# Substitutions in a nanobody against a DUF59 domain-containing protein

The target is a DUF59 domain-containing protein from Chloroflexota.

Target sequence: MDRDQLQKDVIKRLQSVIDPETGVDIVRMRLIQDITIDDEGNICYVFKPSSPLCPIAVPLALSIMRAISEVPGIMRQKIEVKEYSQAEALTELLQNLFKI

Starting nanobody, numbered sequentially along the chain: EVQLVESGGGLVQPGGSLRLSCAASGFISGIVSRAWFRQAPGKEREFVAESWLGGITNYGASVVGRFTMSRDDSKNTVYLQMNSLRAEDTAVYYCAARDLLDYYLRFDYWGQGTLVTVSS

The predicted pose of the binder on its target:
Amino acid sequence: MDRDQLQKDVIKRLQSVIDPETGVDIVRMRLIQDITIDDEGNICYVFKPSSPLCPIAVPLALSIMRAISEVPGIMRQKIEVKEYSQAEALTELLQNLFKI
Amino acid sequence: EVQLVESGGGLVQPGGSLRLSCAASGFISGIVSRAWFRQAPGKEREFVAESWLGGITNYGASVVGRFTMSRDDSKNTVYLQMNSLRAEDTAVYYCAARDLLDYYLRFDYWGQGTLVTVSS
């Protein structure tokens, strides 16, 4: 697989995810960092909400995970949540909703 | 279908407290969050609080520190404890919920509203 092309595809798909409070896509807002993709289509990335108390962090994280899951070639995701007051709880919620 | 019914609104003096309730009934298995919004006369609807499955809770900037959201899962009911009330908290308060099946996670369900008046 072409990992560089797959990463470009992921970034392009994430540009369609819009923060409803700003009207700006989350890539421009720099909410996604440290994307890595292996040869098996496993993606790891960091989600950093715009503030530690971001009231829309949960629906944004869900939208991000759904958007990435729709990119052909992506098999599994690991999201790490940083600089959010409820980061551990959000990580657990996302793992429970996307497991099985 | 999901139905949400608010109660507990009324007249209260500035600095006082009031507790709102929102009971949910119907086909609630897909509900992933419960929320409170409010709308004062002549103003746009304002986010107040939201509680997600797993316990994540968020508050609007105008109410953080004064309002607390809680839940009683045995009654399918969420509460909004409003303390240190001010005249600007006067509004109709609405309960809302998001369904996981909605791809965009919109608030698909809304209650009828309960009026809170903060006045001397």

Every structure and effect on binding described here comes from computation, not experiment.

## Candidate 1

With E50R, I56N and R98K, the binder should come out far behind the working design, for now the starting nanobody. Binder Ile56, in CDR2, sits against target Val58, Gln86, Ala89 and Leu90, a largely hydrophobic patch that probably suits asparagine poorly. The variant has no reliable pose, however, so the charge reversal at 50 or the lysine at 98 could also be responsible.

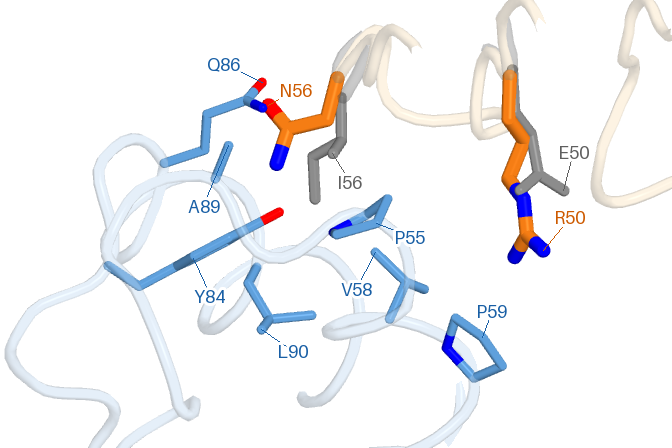
I56N and E50R laid onto the earlier pose near target Pro55, Val58 and Leu90, with old side chains gray, new ones orange and target residues blue. Only one of the repeated predictions is pictured each time, with dashes for its possible hydrogen bonds; only those that persist from model to model count as bonds in the text.

## Candidate 2

The binder bearing W52Y, L100I and D102L is predicted to stick far less well than the working design. Its Trp52 normally covers target Val58, Pro59 and Leu62, and tyrosine offers less surface. The other two substitutions change CDR3 residues whose backbones hydrogen-bond to target Arg66. No dependable pose emerges to separate these effects.

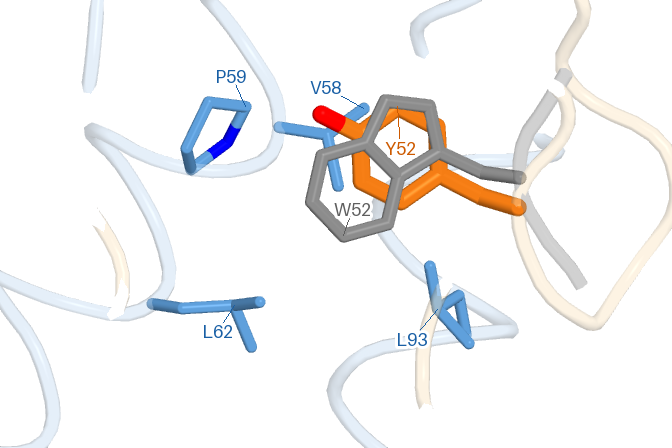
W52Y with target Val58, Pro59, Leu62 and Leu93.

## Candidate 3

Grafting V32I, N58F and Y103R onto the working design loosens its predicted grip. Binder Tyr103 hydrogen-bonds to target Arg13 and Glu70 and lies against Arg66. An arginine there might be repelled by the two target arginines, though the variant's placement is too uncertain to tell.

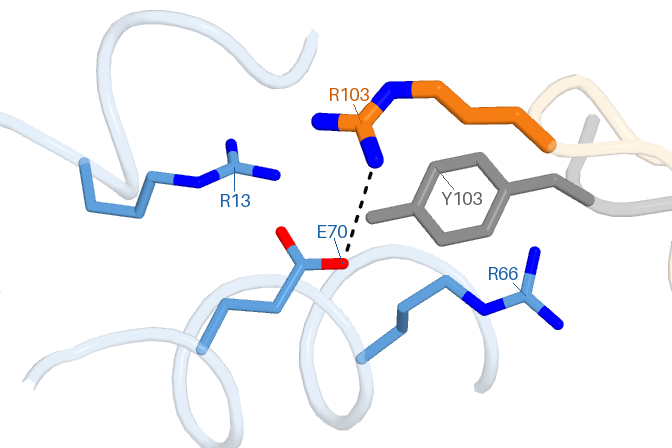
Y103R with target Arg13, Arg66 and Glu70.

## Candidate 4

If the binder undergoes N58F, D102F and Y103W, the complex is expected to form far less readily. Binder Asn58 rests on target Pro55, while residues 102 and 103 engage target Arg66. Three bulkier aromatics may be hard to accommodate, but no trustworthy pose shows a clash.

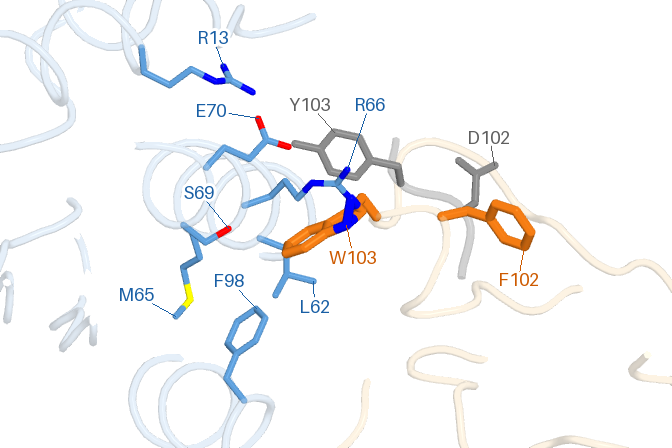
Y103W and D102F near target Arg13, Arg66 and Glu70.

## Candidate 5

The binder with R34M, I56V and N58F should bind far less avidly than the working design. Its Arg34 has no steady target contact to lose, while valine at 56 offers one carbon fewer to the patch around target Leu90. The pose is again unresolved, leaving the cause open.

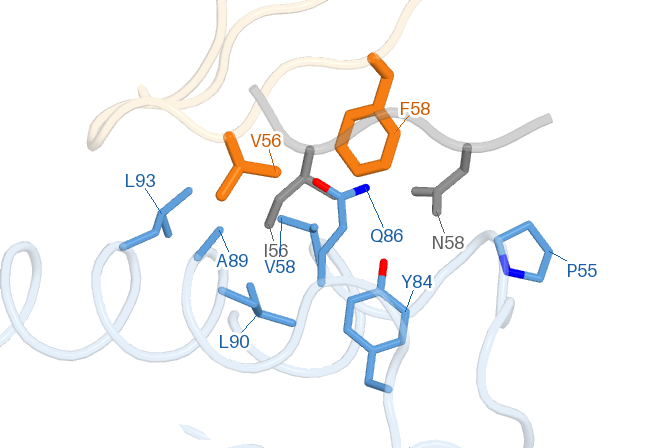
I56V and N58F near target Pro55, Val58, Gln86 and Leu90.

## Candidate 6

Versus the working design, the W52N, L53F and D102E variant is predicted to be much the weaker binder. Binder Leu53 only grazes target Leu93, and glutamate keeps the charge at 102. Removing the indole from target Val58, Pro59 and Leu62 is therefore the likeliest cost, although there is no credible pose to check.

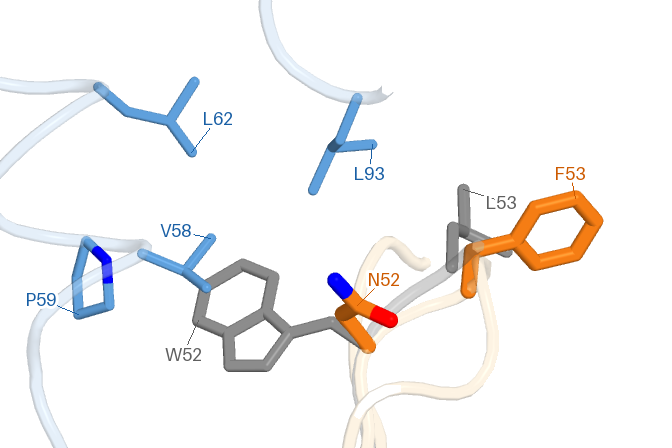
W52N and L53F laid onto the earlier pose beside target Val58, Pro59, Leu62 and Leu93.

## Candidate 7

Tested together, I28T, G54S and Y103R should fall far behind the working design. Arginine again replaces the tyrosine facing target Arg13 and Arg66, and the binder finds no convincing placement. Its Ile28 and Gly54 make no steady contacts, but changing them could still reshape the loops.

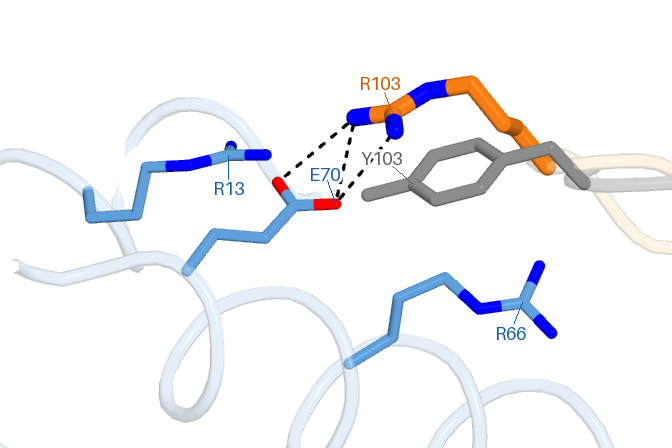
Y103R beside target Arg13, Arg66 and Glu70.

## Candidate 8

The binder bearing N58F, Y103P and D108A sticks far less well in the prediction. Proline removes the ring lying against target Arg66 and constrains the CDR3 backbone, whereas binder Asp108 has no steady contact. No reliable pose results, as with every Phe58 variant so far, though that substitution never appears alone.

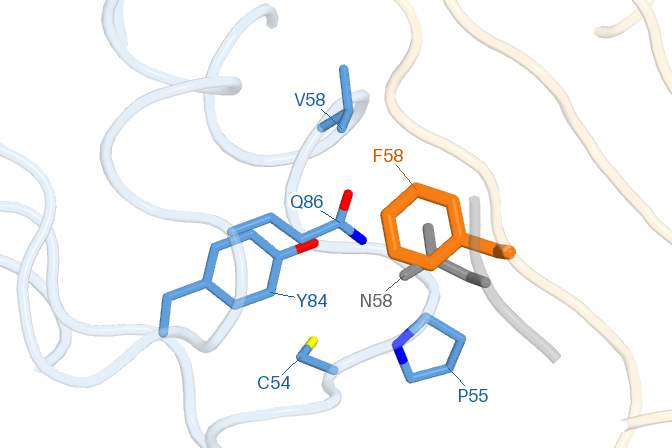
N58F near target Pro55, Val58, Tyr84 and Gln86.

## Candidate 9

Adding W52Y, G55D and Y103F greatly loosens the modelled grip. The binder gets a smaller ring at 52, gains a charge where Gly55 brushes target Gln86, and loses the hydroxyl able to bond to target Arg13 and Glu70. With the pose uncertain, none can be singled out.

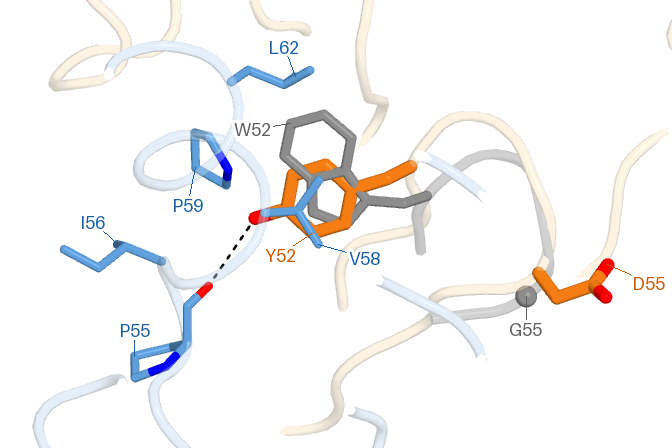
W52Y and G55D near target Val58, Pro59 and Leu62.

## Candidate 10

With E50D, N58Q and R98L, the complex should form far less readily. Binder residues 50 and 58 lie by target Pro55, and Arg98 leans on target Pro59. Two substitutions are conservative, yet the pose cannot be pinned down, and the contacts do not explain why.

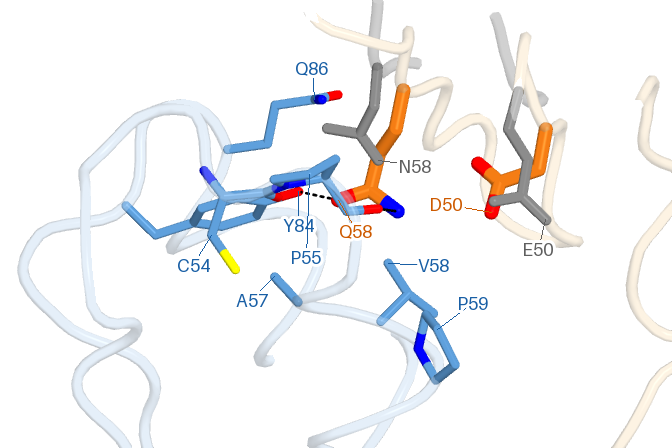
N58Q and E50D near target Pro55, Val58 and Pro59.

## Candidate 11

The binder with G55L, I56S and L100I is expected to bind far less avidly than the working design. Serine, like asparagine earlier, takes hydrophobic bulk away from target Val58 and Leu90. That is a plausible cost, but no firm pose supports it, and the two accompanying substitutions may contribute.

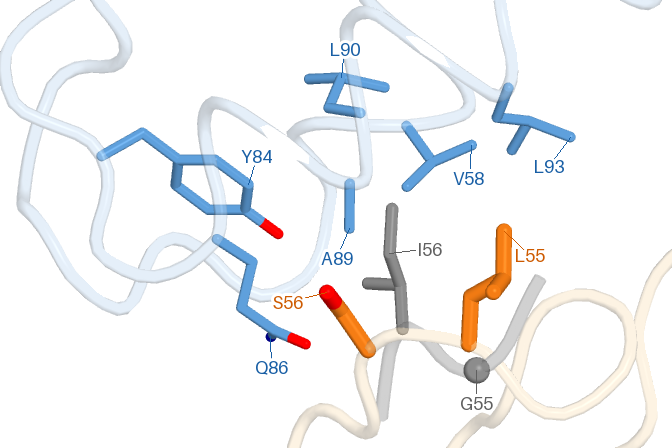
I56S and G55L laid onto the earlier pose near target Val58, Gln86 and Leu90.

## Candidate 12

Against the working design, the R98S, L100H and L105E variant is computed to be a far weaker binder. Binder Arg98 and Leu105 both touch target Pro59, and Leu105 also meets Leu62. Serine has little reach, and a carboxylate probably suits this nonpolar surface poorly, though the variant's pose is undetermined.

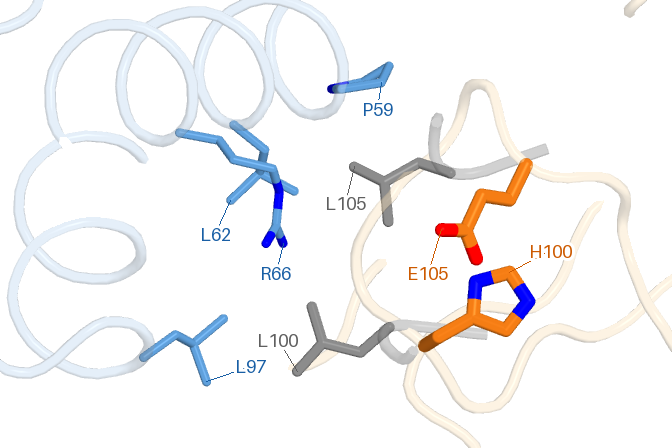
L105E and L100H near target Pro59, Leu62 and Arg66.

## Candidate 13

If G55Y, Y103Q and L105Y are tested, the binder should come out far ahead of the working design. Where glycine offered almost nothing, binder Tyr55 lies along target Glu92, Leu93 and Asn96 and hydrogen-bonds to Asn96. Binder Tyr105 reaches target Pro20, Pro59 and Leu60 and bonds to Ser63. Each tyrosine thus supplies both a broad surface and a polar partner, which probably outweighs the loss of steady contacts at 103.

The pose also shifts. Binder Trp52 and Leu53 gain target Leu93, and Val32 gains Leu97, while the Ile56 contact with target Val58, the Thr57 bond to Gln86 and the Asn58 contact with Pro55 disappear. All three substitutions are carried forward.

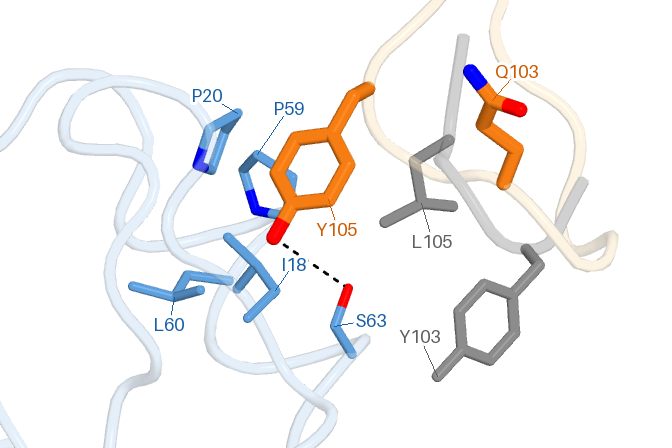
L105Y and Y103Q, with the old binder laid onto the new pose, near target Pro20, Pro59, Leu60 and Ser63.

## Candidate 14

The binder bearing L53A, I56Y and Y105F is predicted to stick far less well than the new working design. Its Phe105 keeps the ring contacts but cannot hydrogen-bond to target Ser63, and Ala53 no longer reaches target Leu93 or Leu97. Binder Tyr56 bonds to target Tyr84 but leaves Ala89 and Leu90. The bonds from binder Tyr55 to target Asn96 and from binder Asn58 to target Gln86 also go, so the cost may be shared.

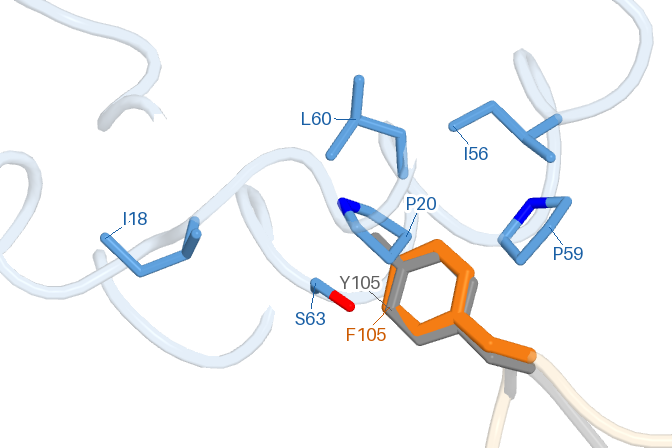
Y105F with target Pro20, Pro59, Leu60 and Ser63.

## Candidate 15

Grafting L53I, Y55G and Y105L onto the working design should loosen its grip greatly. Binder Gly55 makes no steady contact, Leu105 returns to target Pro59 and Leu62, and Ile53 only skims target Leu93 and Leu97. The pose shifts, restoring several starting CDR2 contacts. Since Gln103 remains, the earlier gain more likely came from one or both tyrosines.

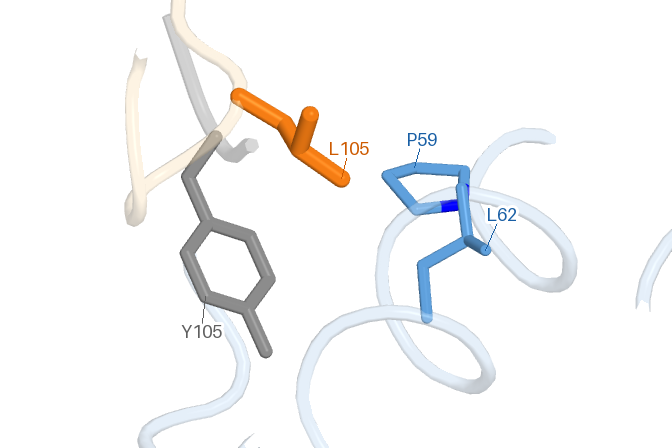
Y105L, with the old binder laid onto the new pose, beside target Pro59 and Leu62.

## Candidate 16

If the binder undergoes Y55P, I56L and Y105L, the modelled complex forms far less readily. Its Pro55 touches only target Ala89, and Leu105 gives up target Pro20, Leu60 and Ser63. Binder Leu56 keeps isoleucine's contacts and adds target Val58, so losing the two tyrosines again seems the better explanation.

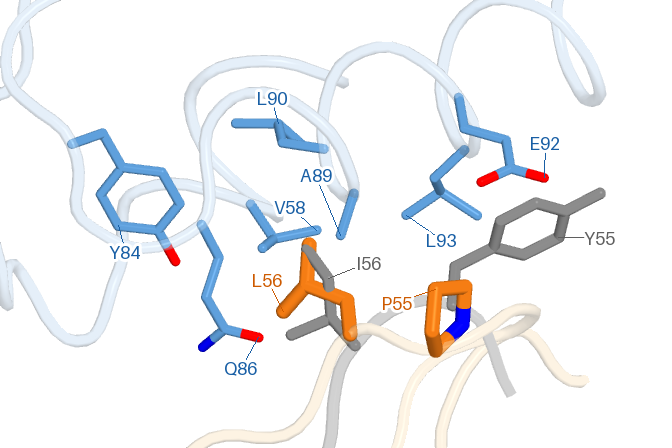
I56L and Y55P near target Val58, Ala89, Glu92 and Leu93.

## Candidate 17

The binder with I56L, N58H and D108A should bind more avidly than the working design. With both tyrosines present, Leu56 adds target Val58 and Leu93 to its contacts, perhaps because its branch lies farther from the backbone. Binder His58 bonds to target Tyr84 instead of Gln86, and Ala108 makes no steady contact.

The backbones of binder Thr57 and Asp102 gain bonds to target Gln86 and Arg66, respectively, while binder Val32 and Leu53 lose their contacts around target Leu97. No substitution is isolated, and all three are kept.

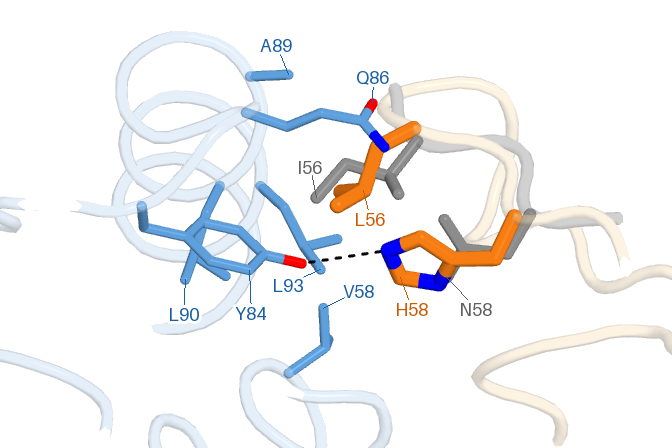
I56L and N58H near target Val58, Tyr84, Gln86, Leu90 and Leu93.

## What the target wants

Candidate 17 is the best design overall, with a confidently modelled interface and far better predicted binding than the start. It carries G55Y, I56L, N58H, Y103Q, L105Y and D108A.

Final sequence: EVQLVESGGGLVQPGGSLRLSCAASGFISGIVSRAWFRQAPGKEREFVAESWLGYLTHYGASVVGRFTMSRDDSKNTVYLQMNSLRAEDTAVYYCAARDLLDQYYRFAYWGQGTLVTVSS

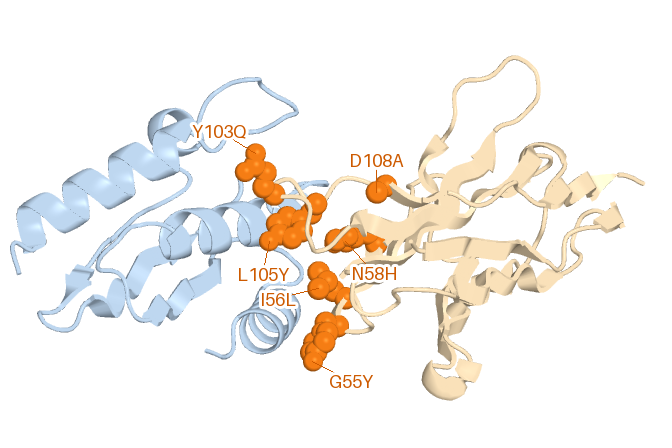
The final complex, with the target pale blue, the binder pale orange and side chains that differ from the start as orange spheres.

The predictions favor hydrophobic cover from CDR2: Trp52 over target Val58, Pro59, Leu62 and Leu93, and leucine at 56 against Val58, Ala89, Leu90 and Leu93. Beside these, they favor rings that can hydrogen-bond, with Tyr55 reaching target Asn96 and His58 reaching target Tyr84.

In CDR3, they favor tyrosine at 105, which ends up against target Leu62 and Ser63, and keeping Arg98 on target Pro59. Backbone bonds supply the rest: binder Thr57 to target Gln86, Leu101 and Asp102 to Arg66, and Gln103 to Ser63. Position 103 need not be aromatic.

The predictions discourage shrinking Trp52, putting small or polar residues at 56, using phenylalanine at 58 or arginine at 103, and giving up the tyrosines at 55 and 105. Because substitutions always came in groups, each of these preferences remains an inference.